Client: The target is a 3-oxoadipate enol-lactonase from Pseudomonadota.

Target sequence: MPYLDHAGARLFYTVDGPDGASAIVFSNSLGADHTMWQPQADALAGEYRVVRYDTRGHGRSTFDGKPFDIDTLGRDVLAVLDALEIDTAAFCGLSMGGSTGQWLGIHAPERFSHIVLANTAAKIGGTDGWNTRIATVLRDGMGVMVEPSVQRWFTSGFVARENAAIAPLREVLAALDPQGYAANCAAVRDADFRTTASSITVPVLVIAGSDDPSTTAAEGRALADAIPNARYLELPAAHISSFEQPARFTQALREFLR

Starting nanobody, numbered sequentially: QVQLQESGGGLVQAGGSLTLSCAVSGLISSINAMGWFRQAPGKEREFVAAIYAISGYTYYTDSVKGRFTISRDNAKNTVFLQMNSLKPEDTAVYYCAAMLKGVKLRVIRLEAYSYWGQGTQVTVSS

In silico complex, binder last:
């Protein structure tokens, strides 16, 4: 079954590639779902067991409408691994998924061989900005978020060049449950790893976008510097670097996981 | 090492309820999952339910789904099995077991568990 029930949510997941291969789990950005990772899944499923899931309240995953925090988002990943009986996996999370990855590195390091933290920071954004976004989506729904999000997610050149490829990502965001989006905003708003990221001992790769306005390359560099064994890579992309620079992002994963 | 002590067994009428407890002590941080198994007279020990330590994800054998609930109180280091709508075929000795981190077997497998309690008898009369 591509669903599991966990902690008041029904989580959608998908698995590609050989059952016996080394596993990698992908965790989506706020406003996206598992489909943002399709370029990576297509490229890696020949050699890895590729696990993708939809974060609670995103895509095909539901939740019970109750507030949650980053601890819940981290435990959801572990529930997916436990349901699939995967003892150890690599993890790759982008933005919100990067906050989830930091939590996992701190609280469940034995479950992960490698952690990739893409387009993220130890503290993402400020409280006022997040509270404004929460209020906006609860008042106005998701439609008003679509074009501002795309402008942050991708460079203007990429949007102009690849508008057809981006259209499904617009549709995912437009169709999102505003309550699910808002609850995840609150979880990200309240996550702060600036004093605890140094305790992560799992091998880490931090990937940043040179043009990322949401989680800047400087913030990504600071995160890498805080983690004892982290490597740092900067790609010519905005916020969703895995989709904008799929070949470079995927090659970096292969090299880091080797 | 890990020590396990079951309690809460007894005699109950069909349709009734019991709660089993398993007190956990020792190297609790080494535990990946806790399980309940049972052994009816003349039968092999069989899986009932399991709970993962960090995620809280649960597994149940089909015959108990919807009737039994496994849970954990981390403050008390105690694992519970709430058994509702009990049937005579639930009559067995119930064992608590601990699976350590790093074991590469499924939680339903008896061989996955390194530490066991002494067992507690549950008898369901018709």
């Amino acid at each position: 079954m591509p669903y599991l029930d966990h902690a008041g949510a029904r989580l959608f997941y998908t698995v590609d590639g050989p059952d016996g291969a080394s596993a990698i789990v992908f965790s989506n950005s706020l406003g996206a779902d598992h489909t943002m990772w399709q370029p990576q899944a297509d490229a890696l499923a020949g050699e890895y067991r590729v696990v993708r899931y939809d974060t609670r309240g995103h895509g095909r995953s539901t939740f019970d409408g109750k507030p949650f925090d980053i601890d819940t988002l981290g435990r959801d990943v572990l529930a997916v691994l436990d349901a699939l009986e995967i003892d150890t996996a690599a993890f790759c999370g982008l933005s919100m998924g990067g906050s989830t990855g930091q939590w996992l590195g701190i609280h469940a390091p034995e479950r992960f061989s490698h952690i990739v933290l893409a387009n993220t920071a130890a503290k993402i954004g400020g409280t006022d900005g997040w509270n404004t976004r929460i209020a906006t989506v609860l008042r106005d729904g998701m439609g008003v978020m679509v074009e501002p999000s795309v402008q942050r997610w991708f460079t203007s050149g990429f949007v102009a060049r690849e508008n057809a490829a981006i259209a499904p990502l617009r549709e995912v965001l437009a169709a999102l449950d505003p309550q699910g989006y808002a609850a995840n905003c609150a979880a990200v708003r309240d996550a702060d790893f600036r004093t605890t990221a140094s305790s992560i001992t799992v091998p880490v790769l931090v990937i940043a976008g040179s043009d990322d306005p949401s989680t800047t390359a400087a913030e990504g560099r600071a995160l890498a510097d805080a983690i004892p064994n982290a490597r740092y890579l900067e790609l010519p992309a905005a916020h969703i670097s895995s989709f904008e620079q799929p070949a470079r992002f995927t090659q970096a994963l292969r090299e880091f996981l080797r | 090492q890990v020590q396990l002590q079951e309690s809460g067994g007894g005699l109950v009428q069909a349709g009734g309820s019991l709660t089993l407890s398993c007190a956990v002590s020792g190297l609790i941080s080494s535990i990946n999952a806790m399980g309940w198994f049972r052994q009816a007279p003349g039968k092999e020990r069989e899986f009932v339910a399991a709970i993962y330590a960090i995620s809280g994800y649960t597994y149940y054998t089909d015959s108990v789904k919807g009737r039994f609930t496994i849970s954990r109180d981390n403050a008390k280091n105690t694992v519970f099995l709430q058994m509702n709508s009990l049937k005579p075929e639930d009559t067995a000795v119930y064992y608590c077991a601990a699976m350590l981190k790093g074991v590469k077997l499924r939680v339903i497998r008896l061989e996955a568990y390194s530490y066991w309690g002494q067992g507690t008898q549950v008898t369901v009369s018709s």

Consultant: The structures and changes in binding discussed here all come from computation, and none is an experimental measurement.

Client: What does Y52A+Y57W do?

Consultant: Predicted affinity falls sharply. In the starting binder's CDR2 loop, Tyr52 rests against the target's Asp82, while Tyr57 covers Leu4 on a target strand and Ala79, Asp82 and Ala83 on a helix. The candidate has no reliable docking position. Alanine removes a ring and tryptophan enlarges one, so either could spoil the fit.

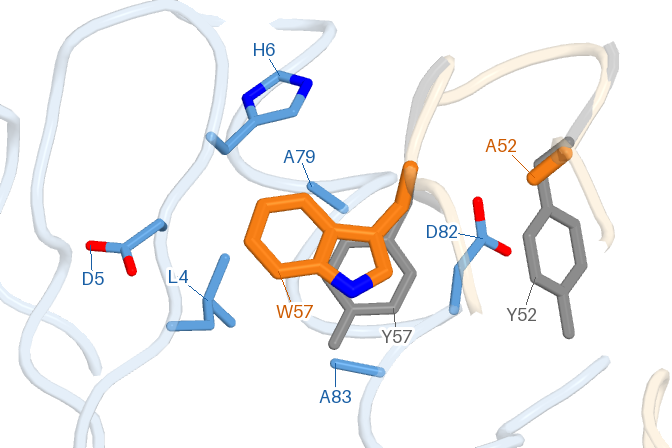
Y52A+Y57W overlaid on the starting pose near target Leu4, Ala79, Asp82 and Ala83, with old side chains gray, new ones orange and target residues blue. The close-ups each come from a single predicted structure, whose polar contacts are dashed; the text goes by what most predictions agree on, which may be fewer bonds.

Client: How about I54Y+R106H?

Consultant: It ranks far below the starting design. The binder's Ile54, in CDR2, lies against target Leu78 and hydrogen-bonds through its backbone to Arg75. Arg106, in CDR3, forms a salt bridge with the target's Glu85. The new pose is uncertain, but tyrosine may crowd the helix, and the shorter, mostly neutral histidine is a poor substitute in a salt bridge.

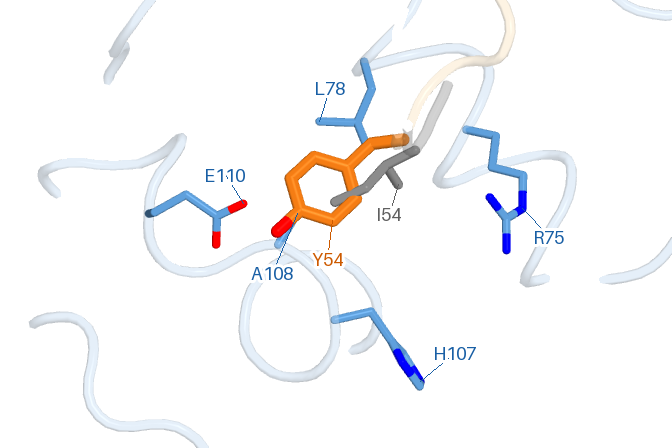
I54Y overlaid on the starting pose near target Arg75 and Leu78.

Client: And S55F+Y57E?

Consultant: This pair comes out far behind, with no dependable placement. The binder's Ser55 sits against target Leu78 and Ala79, hydrogen-bonding to Asp82 and, through its backbone, to His6. Phenylalanine adds bulk and lacks the hydroxyl, while glutamate at 57 would bring negative charge toward Asp82. Either could be responsible.

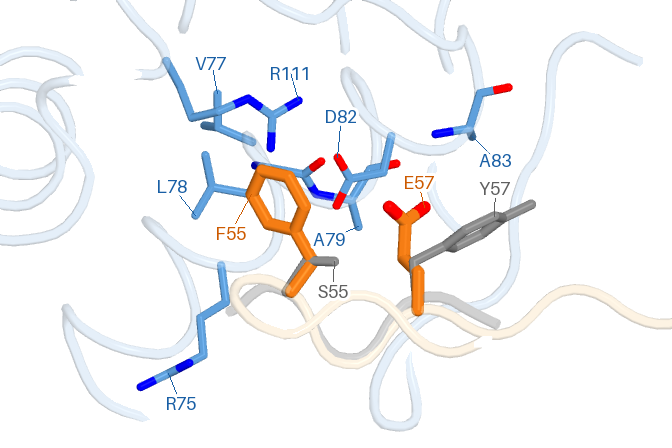
S55F+Y57E overlaid on the starting pose near target Leu78, Ala79, Asp82 and Ala83.

Client: What happens with I54P+S55T?

Consultant: Predicted affinity is much lower, and the model cannot place the binder with confidence. Both original residues use their backbones to hydrogen-bond to the target. Proline restricts the backbone and has no amide hydrogen, and threonine adds a branch beside the helix, so the loop may lose its shape.

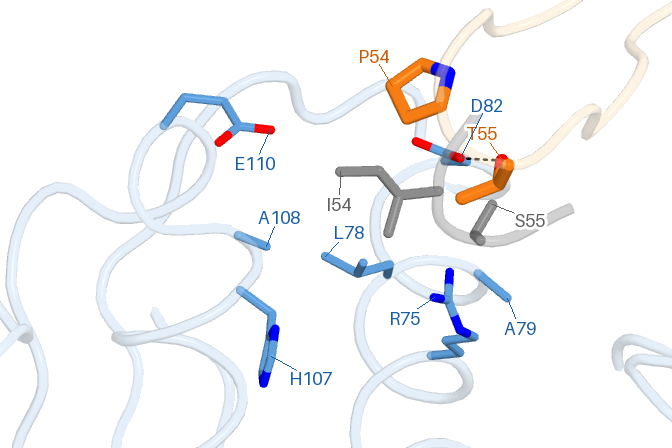
I54P+S55T near target Arg75, Leu78, Ala79 and Asp82.

Client: What about K104Y+L105K, in CDR3?

Consultant: It scores far below the starting design, without a trustworthy pose. The binder's Lys104 forms a salt bridge with Asp87 in a target loop, while Leu105 has no lasting target contact. Tyrosine cannot keep that charge pair, and moving the lysine along by one position apparently does not compensate.

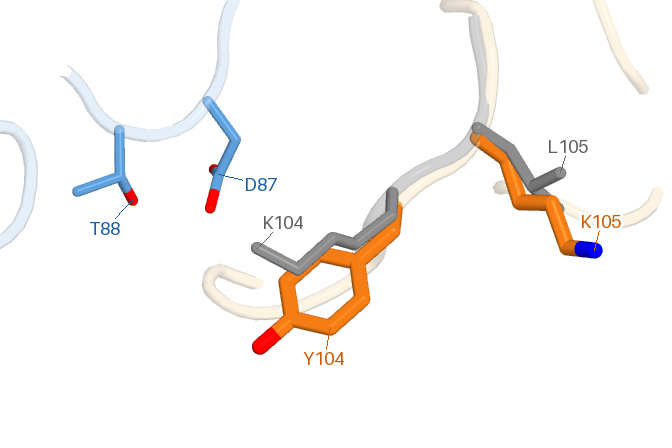
K104Y+L105K overlaid on the starting pose near target Asp87 and Thr88.

Client: How does Y52N+Y59F fare?

Consultant: Predicted affinity drops steeply, and the pose is unresolved. The binder's Tyr59, in CDR2, leans on target Glu85 and hydrogen-bonds to the backbone of Asp82 and Ala83. Phenylalanine lacks the hydroxyl for that bonding, but asparagine at 52 also removes a ring from Asp82, so the effects cannot be separated.

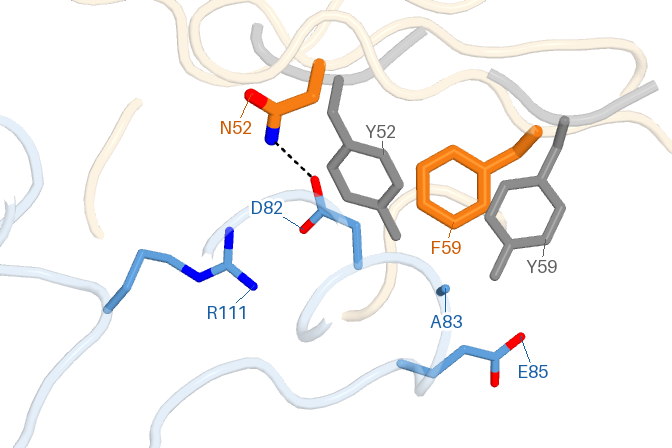
Y52N+Y59F near target Asp82, Ala83 and Glu85.

Client: And R106L by itself?

Consultant: It ranks lower, again with an uncertain pose. Arg106 both lies along the target's Glu85 and pairs with its charge. Leucine offers only a nonpolar surface, which suggests that the positive charge or the long reach matters here.

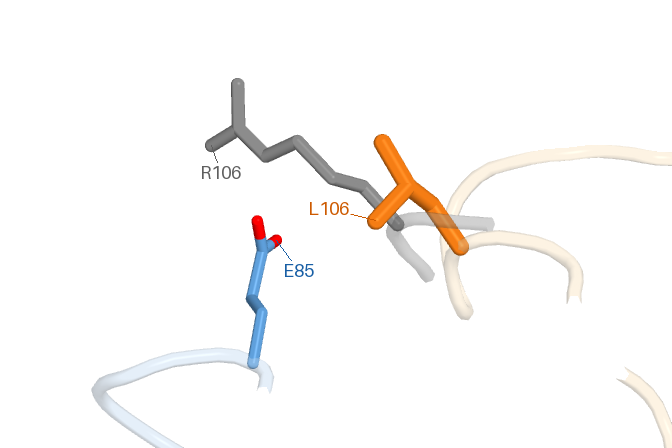
R106L beside target Glu85.

Client: What does Y57R+L105S give?

Consultant: Predicted affinity is far lower, and no convincing pose emerges. Arginine could in principle pair with target Asp82, but it gives up Tyr57's ring over Leu4, Ala79 and Ala83. Leu105 has no regular target contact to lose, though serine might alter the CDR3 loop.

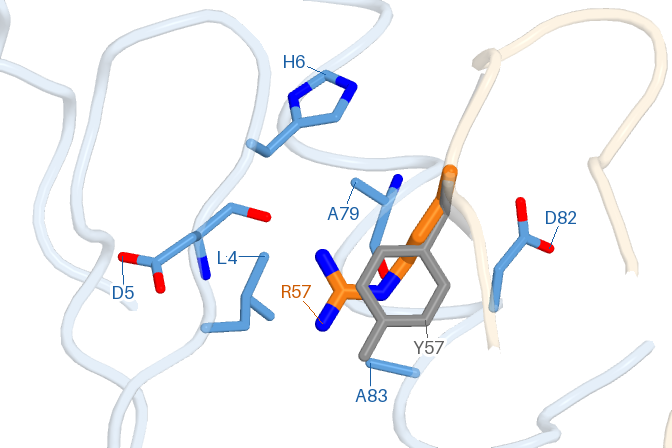
Y57R overlaid on the starting pose near target Leu4, Ala79, Asp82 and Ala83.

Client: How about Y52F+S55V?

Consultant: The candidate comes out well behind, its placement unsettled. Both mutations remove a hydroxyl near the target's Asp82. Ser55 hydrogen-bonds to that residue and valine's side chain cannot, which is a plausible cause, although Y52F may contribute.

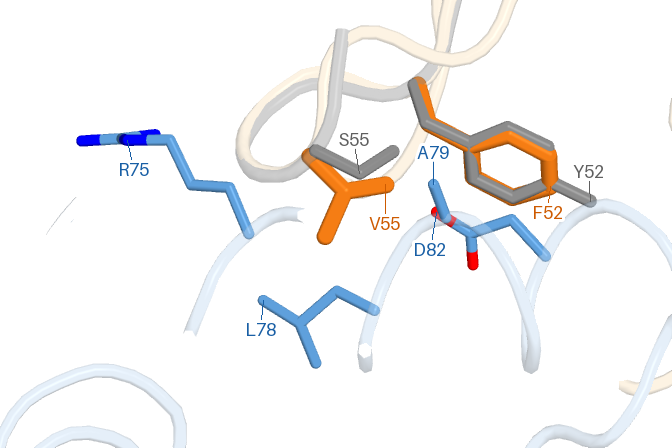
Y52F+S55V overlaid on the starting pose near target Leu78, Ala79 and Asp82.

Client: What about M99K+I108A?

Consultant: Predicted affinity rises substantially, making this the current lead. Neither CDR3 position keeps a persistent contact with the target before or after, so contacts do not explain the gain. Loop shape or the added positive charge might matter, but neither mutation can be credited alone.

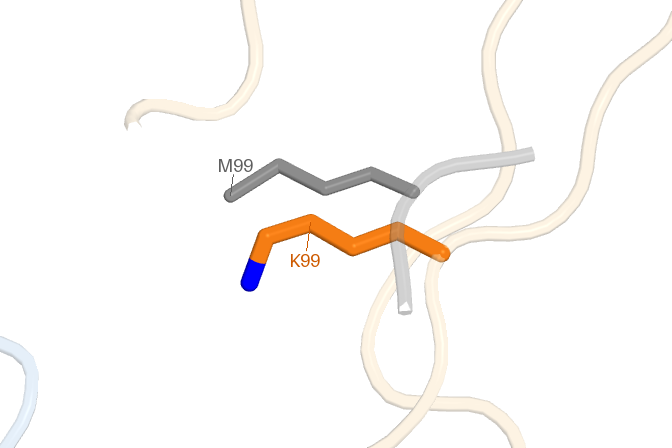
M99K, with no target residue close enough to be drawn.

Client: On that background, what does Y57W+K104Q do?

Consultant: It scores far below the current lead. At binder position 57, tryptophan keeps target Asp82 and Ala83 but touches Leu4 in place of Ala79. Gln104 only grazes Asp87 and Thr88, where lysine makes a salt bridge. The shifted ring, the lost charge or both could account for it.

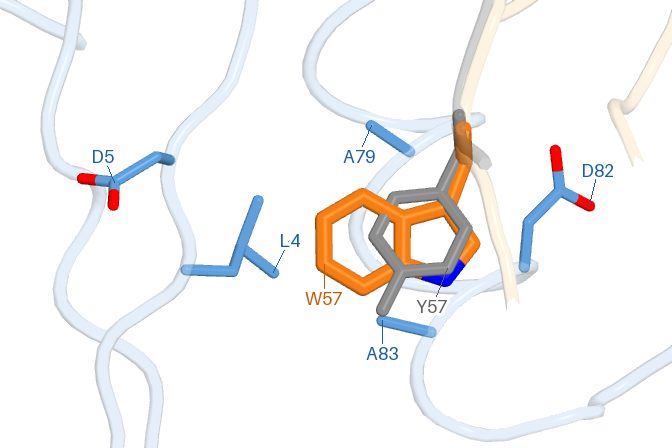
Y57W near target Leu4, Ala79, Asp82 and Ala83.

Client: And Y57L alone?

Consultant: Predicted affinity falls a long way. Leucine reaches target Leu4, Asp82 and Ala83 but loses Ala79. Hydrophobicity alone seems insufficient, and tyrosine's flat ring probably fits this helix face better.

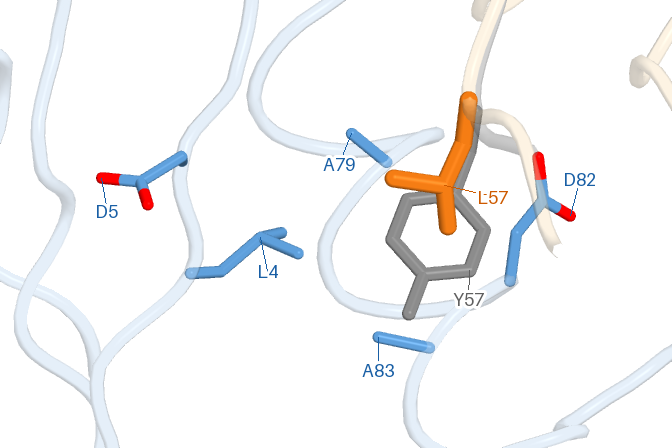
Y57L near target Leu4, Ala79, Asp82 and Ala83.

Client: What happens with N32R, in CDR1?

Consultant: It ranks higher and becomes the current lead, with M99K+I108A retained. The binder's Asn32 only brushes target Arg111. Arginine forms salt bridges with Asp87 and Glu110 and lies against Arg111. Those bridges appear to outweigh having two positive charges close together.

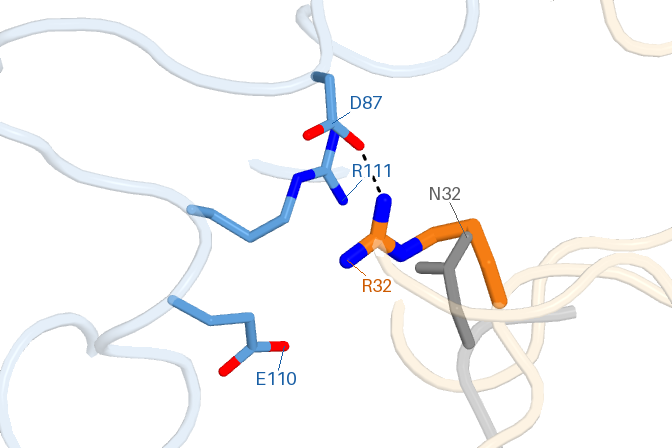
N32R among target Asp87, Glu110 and Arg111.

Client: How does R32K compare?

Consultant: Predicted affinity is lower than the current lead's. Lysine keeps the bridge to target Asp87 and remains near Arg111's positive charge, but it loses both the Glu110 bridge and the packing against Arg111. Arginine's broad, flat guanidinium group probably spans the two acids in a way that lysine's single amine cannot.

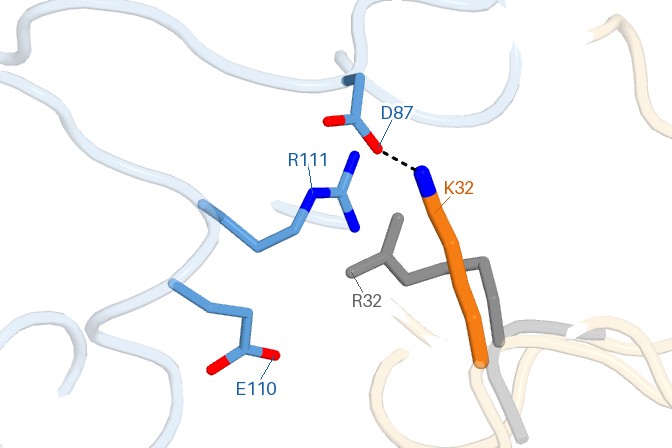
R32K among target Asp87, Glu110 and Arg111.

Client: What about G56N?

Consultant: It comes out behind in the prediction. The binder's Gly56 makes only glancing contact with target His6, and asparagine makes no consistent contact. That small difference explains little, but glycine's backbone freedom may help CDR2 position Ser55 and Tyr57.

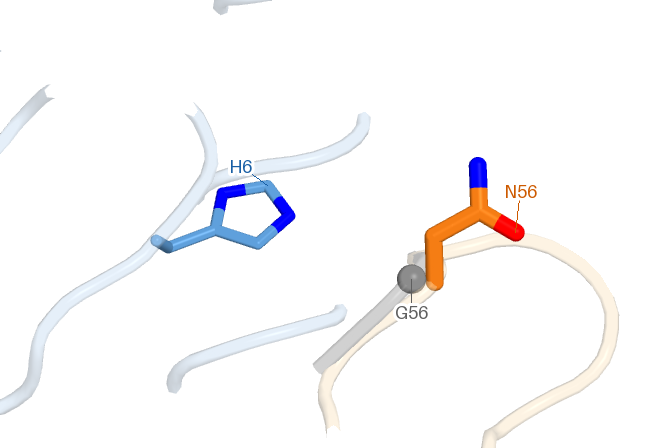
G56N near target His6.

Client: And Y57Q?

Consultant: It ranks far below the current lead. Glutamine hydrogen-bonds to the backbone of target Asp5 and still touches Ala79 and Asp82, but it loses Leu4 and Ala83. Elsewhere, the binder's Ile54 gains contact with Arg75, and Tyr59 gains hydrogen bonds to the backbone of Asp82 and Ala83. These additions apparently cannot replace the tyrosine ring.

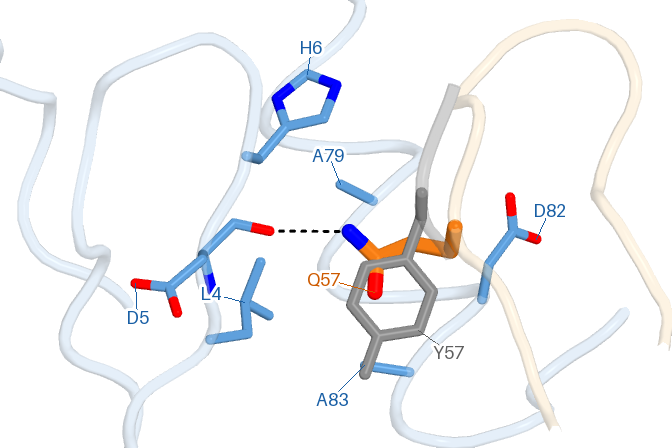
Y57Q near target Leu4, Asp5, Ala79, Asp82 and Ala83.

Client: Which design is best overall?

Consultant: The one carrying N32R+M99K+I108A. Its predicted affinity is far higher than the starting design's, and its interface is modelled with confidence.

Final sequence: QVQLQESGGGLVQAGGSLTLSCAVSGLISSIRAMGWFRQAPGKEREFVAAIYAISGYTYYTDSVKGRFTISRDNAKNTVFLQMNSLKPEDTAVYYCAAKLKGVKLRVARLEAYSYWGQGTQVTVSS

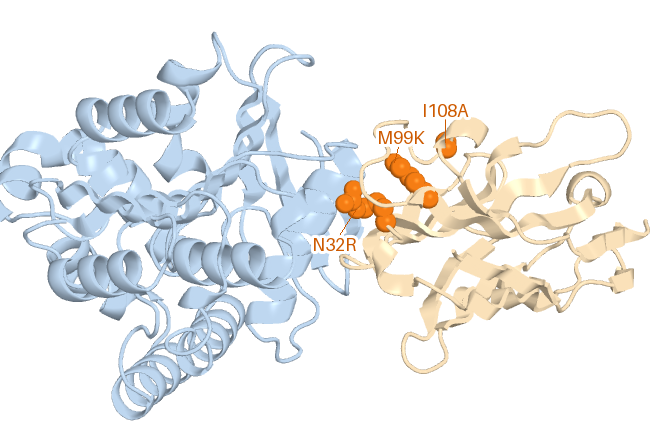
The final complex, with the target pale blue, the binder pale orange and the side chains that differ from the start as orange spheres.

Client: So what does this target want from a binder?

Consultant: The predictions favor a close CDR2 fit against the target helix running from Arg75 to Ala83. On the binder, that means tyrosine at 57, where leucine and glutamine each cost heavily, and glycine at 56. Keeping Tyr52, Ile54, Ser55's small hydroxyl side chain and Tyr59 also looks prudent, though the evidence comes only from paired mutations.

They also favor positive side chains facing the target's acids: Arg32 between Asp87 and Glu110, Lys101 at Glu110, and Arg106 at Glu85, which also hydrogen-bonds to the backbone of the binder's Val107. Lys104's bridge to Asp87 is not a steady feature of the final model, so its role is less certain. Lys99 and Ala108 are favored together, for reasons the contacts do not reveal.

The changes to avoid, on these predictions, are replacing Tyr57's ring with a nonaromatic side chain, settling for lysine at 32, removing the charge at 106, and probably crowding or stiffening CDR2.